The target was a methyl-accepting chemotaxis protein from Synechocystis.

Target sequence: MATTGEQLEKLDSSTQEIAKAINLIRQFAAQTHLLALKASIEAARAGEEGRGFSVIADEVRSLAAQSAEATAAMEALIVTIQSQARELTGSIKESNQQLNGHHQQLETNQQYWHQLAETLLSNP

Starting minibinder sequence: SNSILSKLKGEVAAILIQLVLRIFALMALEKGDLEEAKKWLKKAPKDSKKAMENPDKAIKFAEKVQKKLKESQ

Here is the predicted structure of the unmutated complex.
Amino acid sequence: MATTGEQLEKLDSSTQEIAKAINLIRQFAAQTHLLALKASIEAARAGEEGRGFSVIADEVRSLAAQSAEATAAMEALIVTIQSQARELTGSIKESNQQLNGHHQQLETNQQYWHQLAETLLSNP
Amino acid sequence: SNSILSKLKGEVAAILIQLVLRIFALMALEKGDLEEAKKWLKKAPKDSKKAMENPDKAIKFAEKVQKKLKESQ
Repeated sequence: MATTGEQLEKLDSSTQEIAKAINLIRQFAAQTHLLALKASIEAARAGEEGRGFSVIADEVRSLAAQSAEATAAMEALIVTIQSQARELTGSIKESNQQLNGHHQQLETNQQYWHQLAETLLSNP
Repeated sequence: SNSILSKLKGEVAAILIQLVLRIFALMALEKGDLEEAKKWLKKAPKDSKKAMENPDKAIKFAEKVQKKLKESQ
């Protein structure tokens, strides 16, 4: 159970690290969108000379949109993993309580059986 | 679940590096240097693969770039 607790703690730490990195993706995606929009505007003002810049700016803007979609999916996965970890922690707690209860019941049954056997042997 | 988290961390790192390199390309375009912009875009697939292989290093690099971008604003 201590080893399982260590594994759950590592899982929580890993999911927090990934969530932080996903937030960084959002910040970069927003900055990419703004820079790409600026580049598209400057390319439009340059006319024919801006066509090469416009192609690159449009490609980069598409990446920003794809990154936003990818981060949403990754966030949903992290939330699911965290929910499953919480459920597992609860199940382990219940199992430990049941094992303790079974151990106490076994001890009680053994005492009762010993007392009964002693009674039967003493009163033939 | 270790395999899922390890794979996800690699994908996150790859996306971060792709975005960083494209920001560098856009900054080169702002300077009017189309050839420099093309160089950054050409590096993106290879550096993205390296990021998947060493996600912690890639994420730390992206964090340093983000800090510098905020200082320049």

All structures and shifts in binding described here were computed, and none was checked by experiment.

## Leu16 to Lys, Ile23 to Val

In the binder's first helix, Leu16 lay against the target's Leu24, Ile25 and Phe28, and Ile23 also touched Phe28. Carrying Leu16 to Lys and Ile23 to Val, the binder was predicted to attach far less firmly. No reliable complex emerged. Burying lysine's charge among nonpolar residues was a likely cause, though the changes were not separated. The starting design remained the parent.

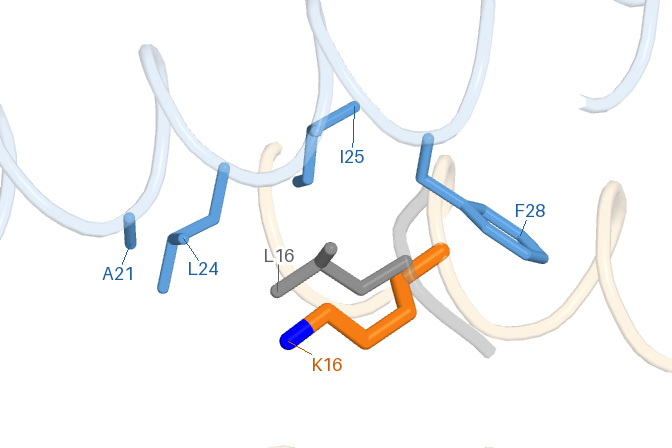
Leu16 to Lys, with the old side chain gray, the new one orange, and target Ala21, Leu24, Ile25 and Phe28 blue. Only one of the repeated predictions is pictured each time, with dashes for its possible hydrogen bonds; the text counts only contacts that most of the models share.

## Glu11 to Leu

Glu11, in the first helix, only grazed target Met74. Following Glu11 to Leu, the binder was expected to bind more tightly. Leucine settled against Met74, probably a better partner for that nonpolar side chain than a carboxylate. Although binder Glu30 lost its salt bridge to target Lys38, this mutant became the parent.

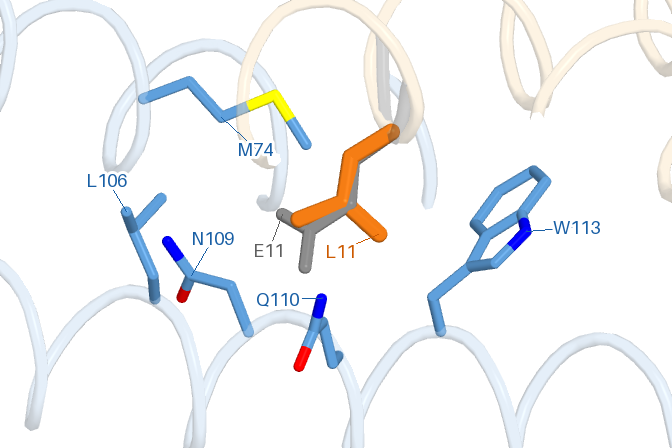
Glu11 to Leu near target Met74, Leu106 and Trp113, with the old binder superimposed on the new pose.

## Val12 to Arg

The binder's Val12 nestled among target Ala21, Ile22 and Ile25. Judged against the parent, Val12 to Arg conferred greatly diminished predicted binding. The mutant could not be placed with confidence and was dropped. A long, charged side chain probably could not fit this compact hydrophobic site.

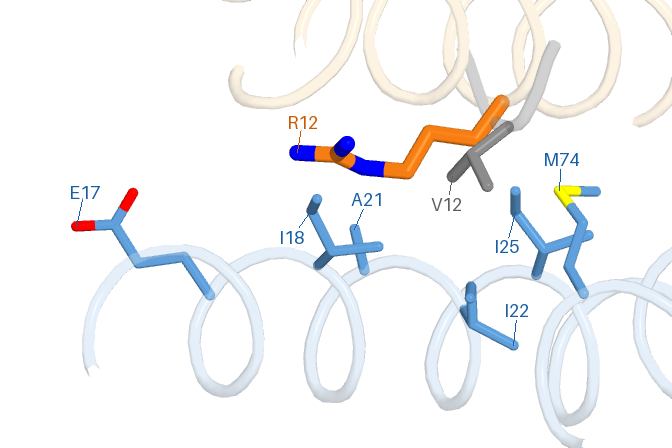
Val12 to Arg among target Ile18, Ala21, Ile22, Ile25 and Met74.

## Leu5 to Ser, Ile15 to Phe

Along the first helix, Leu5 touched target Leu11, Thr15 and Ile18, while Ile15 met target Ile25 and Met74. What Leu5 to Ser and Ile15 to Phe produced was weaker computed binding. Serine only skimmed the target, while phenylalanine added target Ser67 and Ala70, and binder Leu8 and Val12 each lost some packing. Either the missing leucine or crowding by the ring could have been responsible. Neither change was kept.

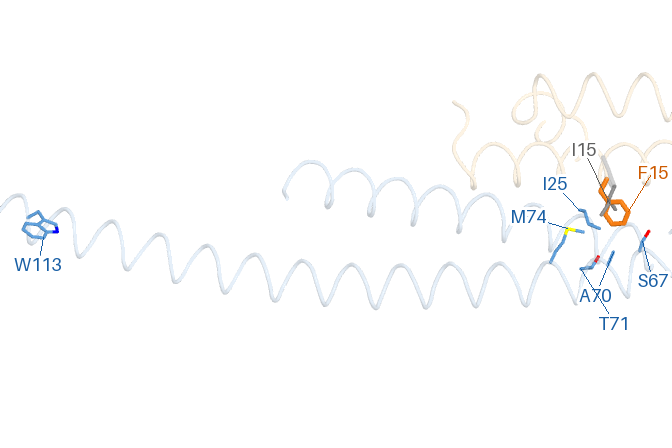
Ile15 to Phe beside target Ile25, Ser67, Ala70 and Met74.

## Leu26 to Lys

Late in the first helix, Leu26 sat against target Thr32, Leu35, Ala36 and Val60. With Leu26 to Lys, the binder was predicted to hold on far less firmly. No dependable pose was found, plausibly because this largely nonpolar pocket offered nothing to offset a buried charge. The parent stood.

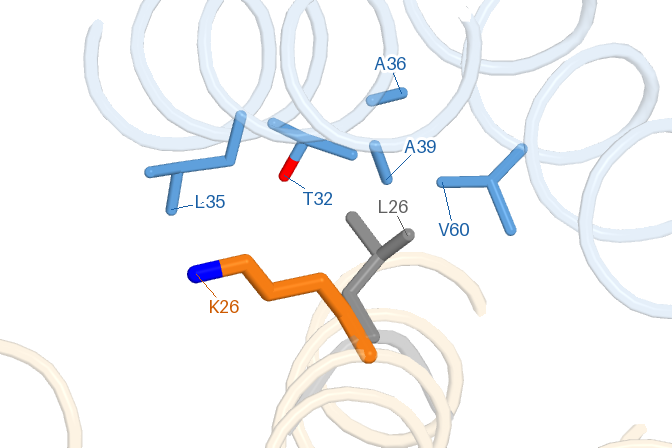
Leu26 to Lys among target Thr32, Leu35, Ala36, Ala39 and Val60.

## Ala37 to Leu

Ala37, in the binder's second helix, brushed target Ile56. After Ala37 to Leu, the binder was expected to bind less tightly. Leucine reached target Phe53, but binder Leu29 parted from target Ile56, and binder Leu26 from target Thr32. The added bulk may have disturbed existing packing, and alanine was retained.

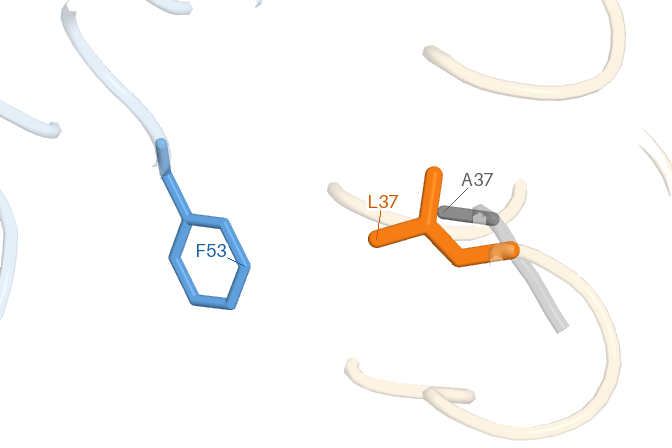
Ala37 to Leu near target Phe53, with the old binder superimposed on the new pose.

## Val20 to Ile, Leu41 to Tyr

Val20 in the first helix touched target Phe28, and Leu41 in the second touched target Ile56. Relative to the parent, Val20 to Ile with Leu41 to Tyr conferred improved modelled binding. Both positions kept their partners, tyrosine added a hydrogen bond to target Glu59, and binder Glu30 regained its salt bridge. Tyrosine's ring and hydroxyl may have suited this mixed surface, but neither change could be credited alone. Both passed into the parent.

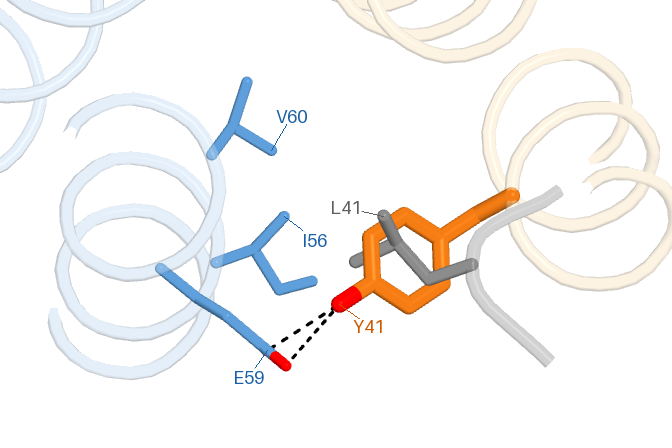
Leu41 to Tyr beside target Ile56, Glu59 and Val60.

## Leu19 to Val, Leu26 to Met

Binder Leu19 spanned target Phe28, Ala29, Thr32 and Ser67, while binder Leu26 met target Leu35, Ala36 and Val60. Leu19 to Val and Leu26 to Met together produced much weaker predicted binding. Methionine extended to target Ile56 and Ala57, but valine held only Phe28. The shorter side chain may have left a central gap, although methionine could also have contributed. The pair was discarded.

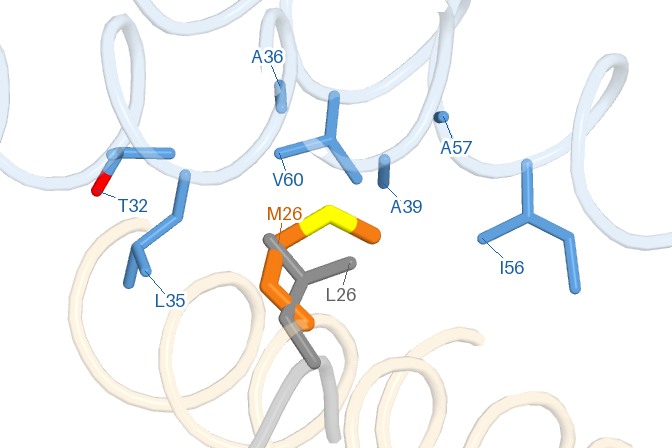
Leu26 to Met among target Leu35, Ala36, Ile56, Ala57 and Val60.

## Glu63 to Met, Leu69 to Thr

In the binder's third helix, Glu63 grazed target Leu24 and Leu69 rested on target Phe28. Carrying Glu63 to Met and Leu69 to Thr, the binder was computed to attach far less firmly. Methionine packed against Leu24, while threonine made no lasting contact. These modest shifts did not explain so large a loss. The parent was kept.

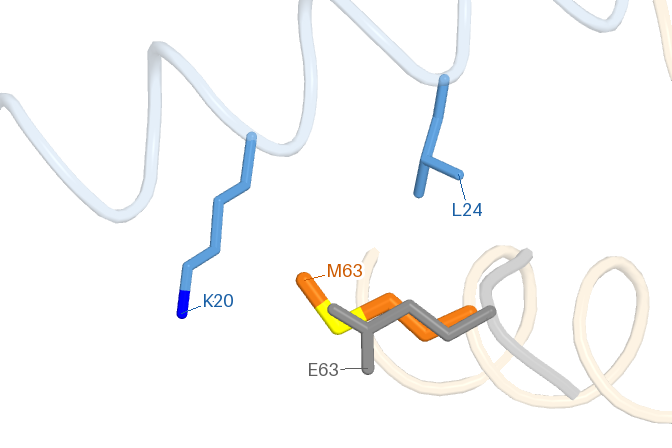
Glu63 to Met near target Lys20 and Leu24.

## Arg22 to Gly

Arg22, in the first helix, lay across target Val60 and Leu63. Following Arg22 to Gly, the binder was predicted to bind more tightly. Glycine scarcely reached Val60, but binder Gln18 and Leu19 now met Leu63, and Leu19 also gained target Ile25. Glycine usually destabilizes a helix, yet removing a bulky, charged side chain may have let its neighbors draw closer to the target. This mutant became the parent.

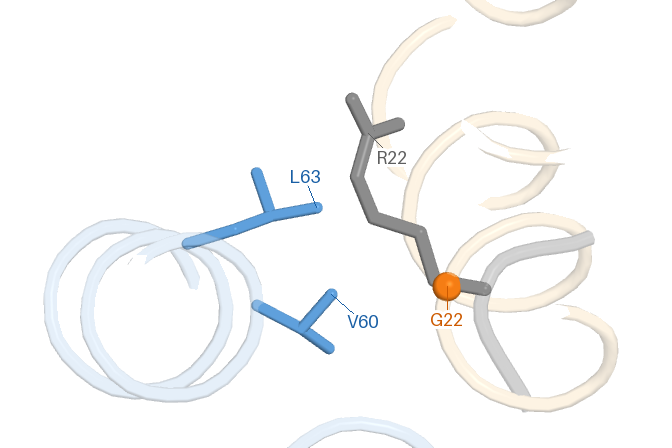
Arg22 to Gly beside target Val60 and Leu63.

## Val12 to Ile, Gly22 to Ile

Binder Val12 touched target Ala21, Ile25 and Met74, and binder Gly22 lay just within reach of target Val60. Compared with the parent, Val12 to Ile with Gly22 to Ile conferred sharply diminished computed binding. Ile12 added target Ile18 and Ile22, and the binder's Ile22 pressed on Val60, yet binder Leu19 lost target Ile25 and Leu63. One or both larger side chains may have propped the helix away. Neither was adopted.

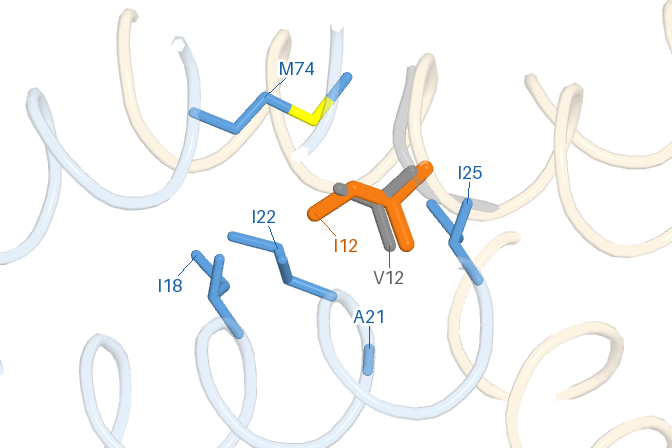
Val12 to Ile among target Ile18, Ala21, Ile22, Ile25 and Met74.

## Ile20 to Phe, Gln66 to Thr

Binder Ile20 touched target Phe28, while Gln66, in the third helix, lay against target Leu24 and Phe28 and hydrogen-bonded to target Gln27. What Ile20 to Phe and Gln66 to Thr produced was far weaker modelled binding. Both kept their packing partners, but the hydrogen bond vanished and binder Leu16 lost Phe28. The new ring may have crowded that area, though its effect was not isolated. The parent stayed.

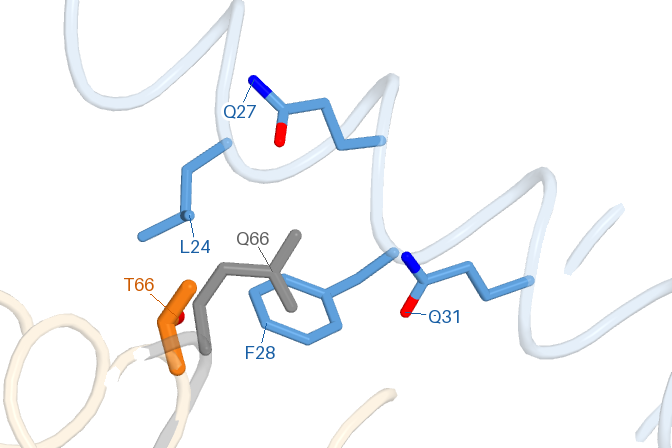
Gln66 to Thr near target Leu24, Gln27, Phe28 and Gln31.

## Gln66 to Leu

The parent's Gln66 combined packing on target Leu24 and Phe28 with its bond to target Gln27. Bearing Gln66 to Leu, the binder was predicted to attach about as firmly as before. Leucine lay against Gln27 and Phe28, suggesting that nonpolar contact could stand in for the hydrogen bond. The change was not carried forward.

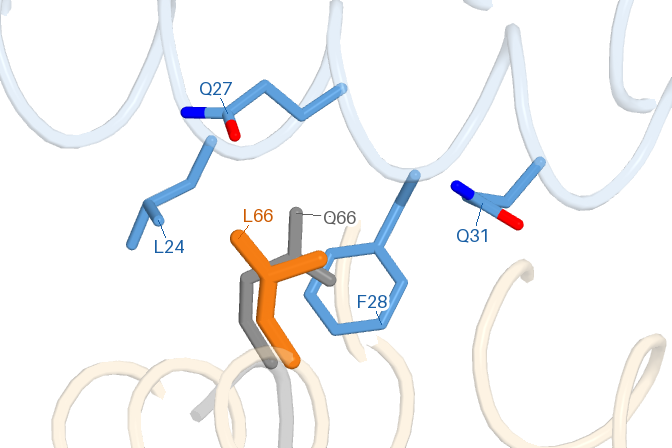
Gln66 to Leu near target Leu24, Gln27, Phe28 and Gln31.

## Leu26 to Ile

Binder Leu26 now touched target Leu35, Ala36, Ala57 and Val60. After Leu26 to Ile, the binder was expected to bind about as tightly as the parent. Isoleucine kept those partners and added target Ala39, while binder Glu30 lost its salt bridge. The pocket apparently accepted either aliphatic residue of this size. Leucine stayed.

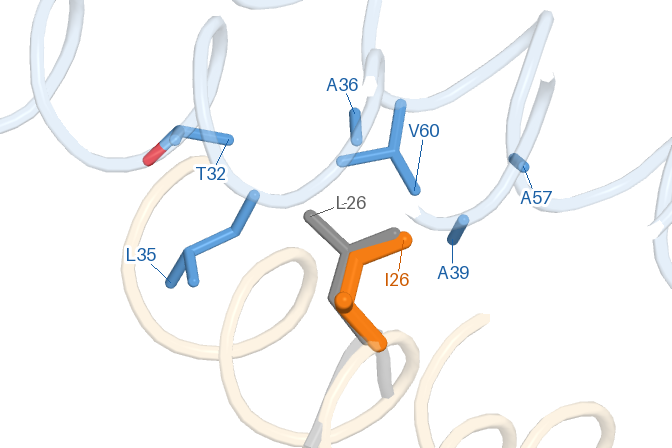
Leu26 to Ile among target Leu35, Ala36, Ala39, Ala57 and Val60.

## Glu63 to Lys

The parent's Glu63 made only glancing contact with target Leu24. Judged against that design, Glu63 to Lys conferred essentially no change in predicted binding. Lysine was equally peripheral, which probably explained why reversing the charge mattered so little. Glutamate was retained.

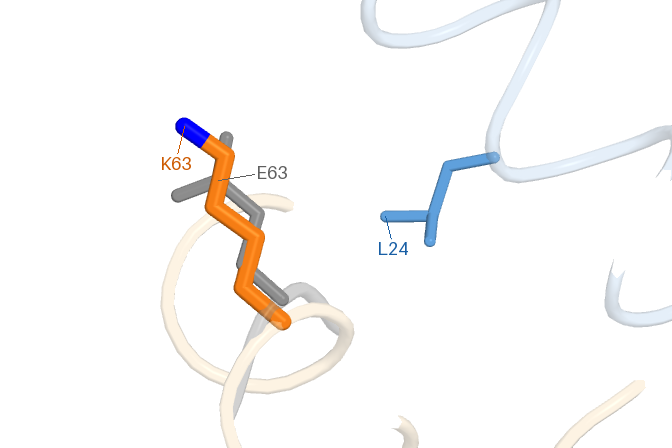
Glu63 to Lys beside target Leu24.

## Leu69 to Ser

Binder Leu69 rested on target Phe28 and Gln31. Leu69 to Ser left computed binding roughly unaltered, and was not kept. Serine merely brushed Gln31, so leucine's packing appeared dispensable. Losing it was therefore unlikely to be the whole explanation for the earlier mutant at positions 63 and 69, although that had a different parent.

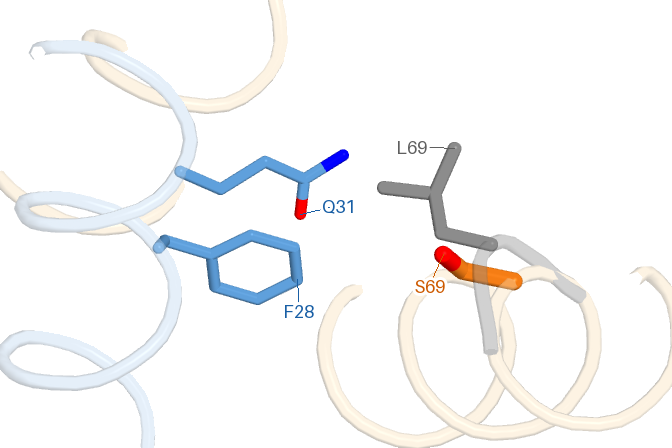
Leu69 to Ser near target Phe28 and Gln31.

## Leu26 to Phe

The parent's Leu26 occupied the pocket lined by target Leu35, Ala36, Ala57 and Val60. Carrying Leu26 to Phe, the binder was predicted to attach far less firmly. The ring added target Thr32 and Ala39, but binder Leu34 lost target Gly52 and Phe53. Phenylalanine was probably too bulky to fit without shifting the second helix, and it was rejected.

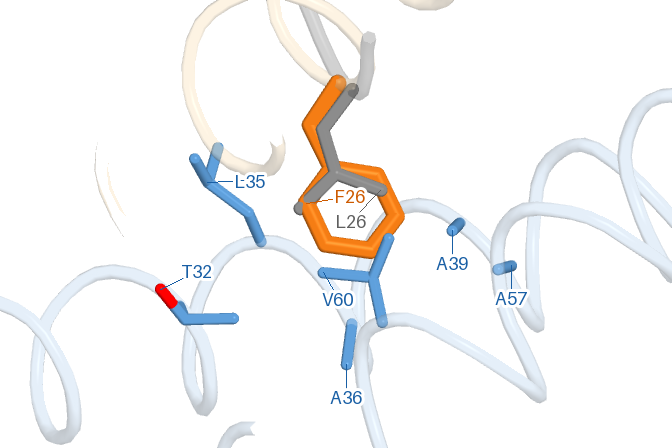
Leu26 to Phe among target Thr32, Leu35, Ala36, Ala39, Ala57 and Val60.

## What the predictions favored

The best design combined Glu11 to Leu, Val20 to Ile, Arg22 to Gly and Leu41 to Tyr. It was predicted to bind far better than the start, through a confidently modelled interface.

Final sequence: SNSILSKLKGLVAAILIQLILGIFALMALEKGDLEEAKKWYKKAPKDSKKAMENPDKAIKFAEKVQKKLKESQ

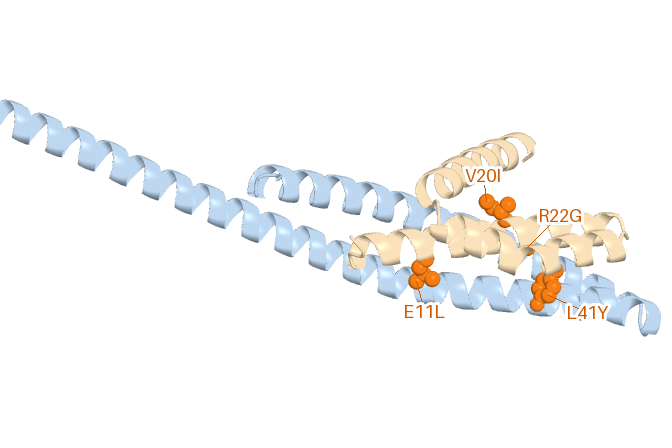
The final complex, with the target pale blue, the binder pale orange and the changed side chains as orange spheres.

The predictions favored an aliphatic stripe along the binder's first helix, formed by Leu5, Leu8, Val12, Ile15, Leu16, Leu19, Ile20, Ile23, Leu26 and Leu29, with its middle gathered around target Phe28. Salt bridges flanked it, from binder Lys9 to target Glu17 and from binder Glu30 to target Lys38.

Within the binder, they preferred leucine over glutamate at 11, glycine over arginine at 22, and leucine or isoleucine at 26. Tyr41, facing target Glu59, was favored together with Ile20. The third helix was more permissive, tolerating Lys63, Leu66 or Ser69 individually.

The models argued against charge within the stripe, at 12, 26 and probably 16, and against excess bulk at 26 and 37. Extra contacts from a larger side chain often failed to improve predicted binding when its neighbors lost theirs.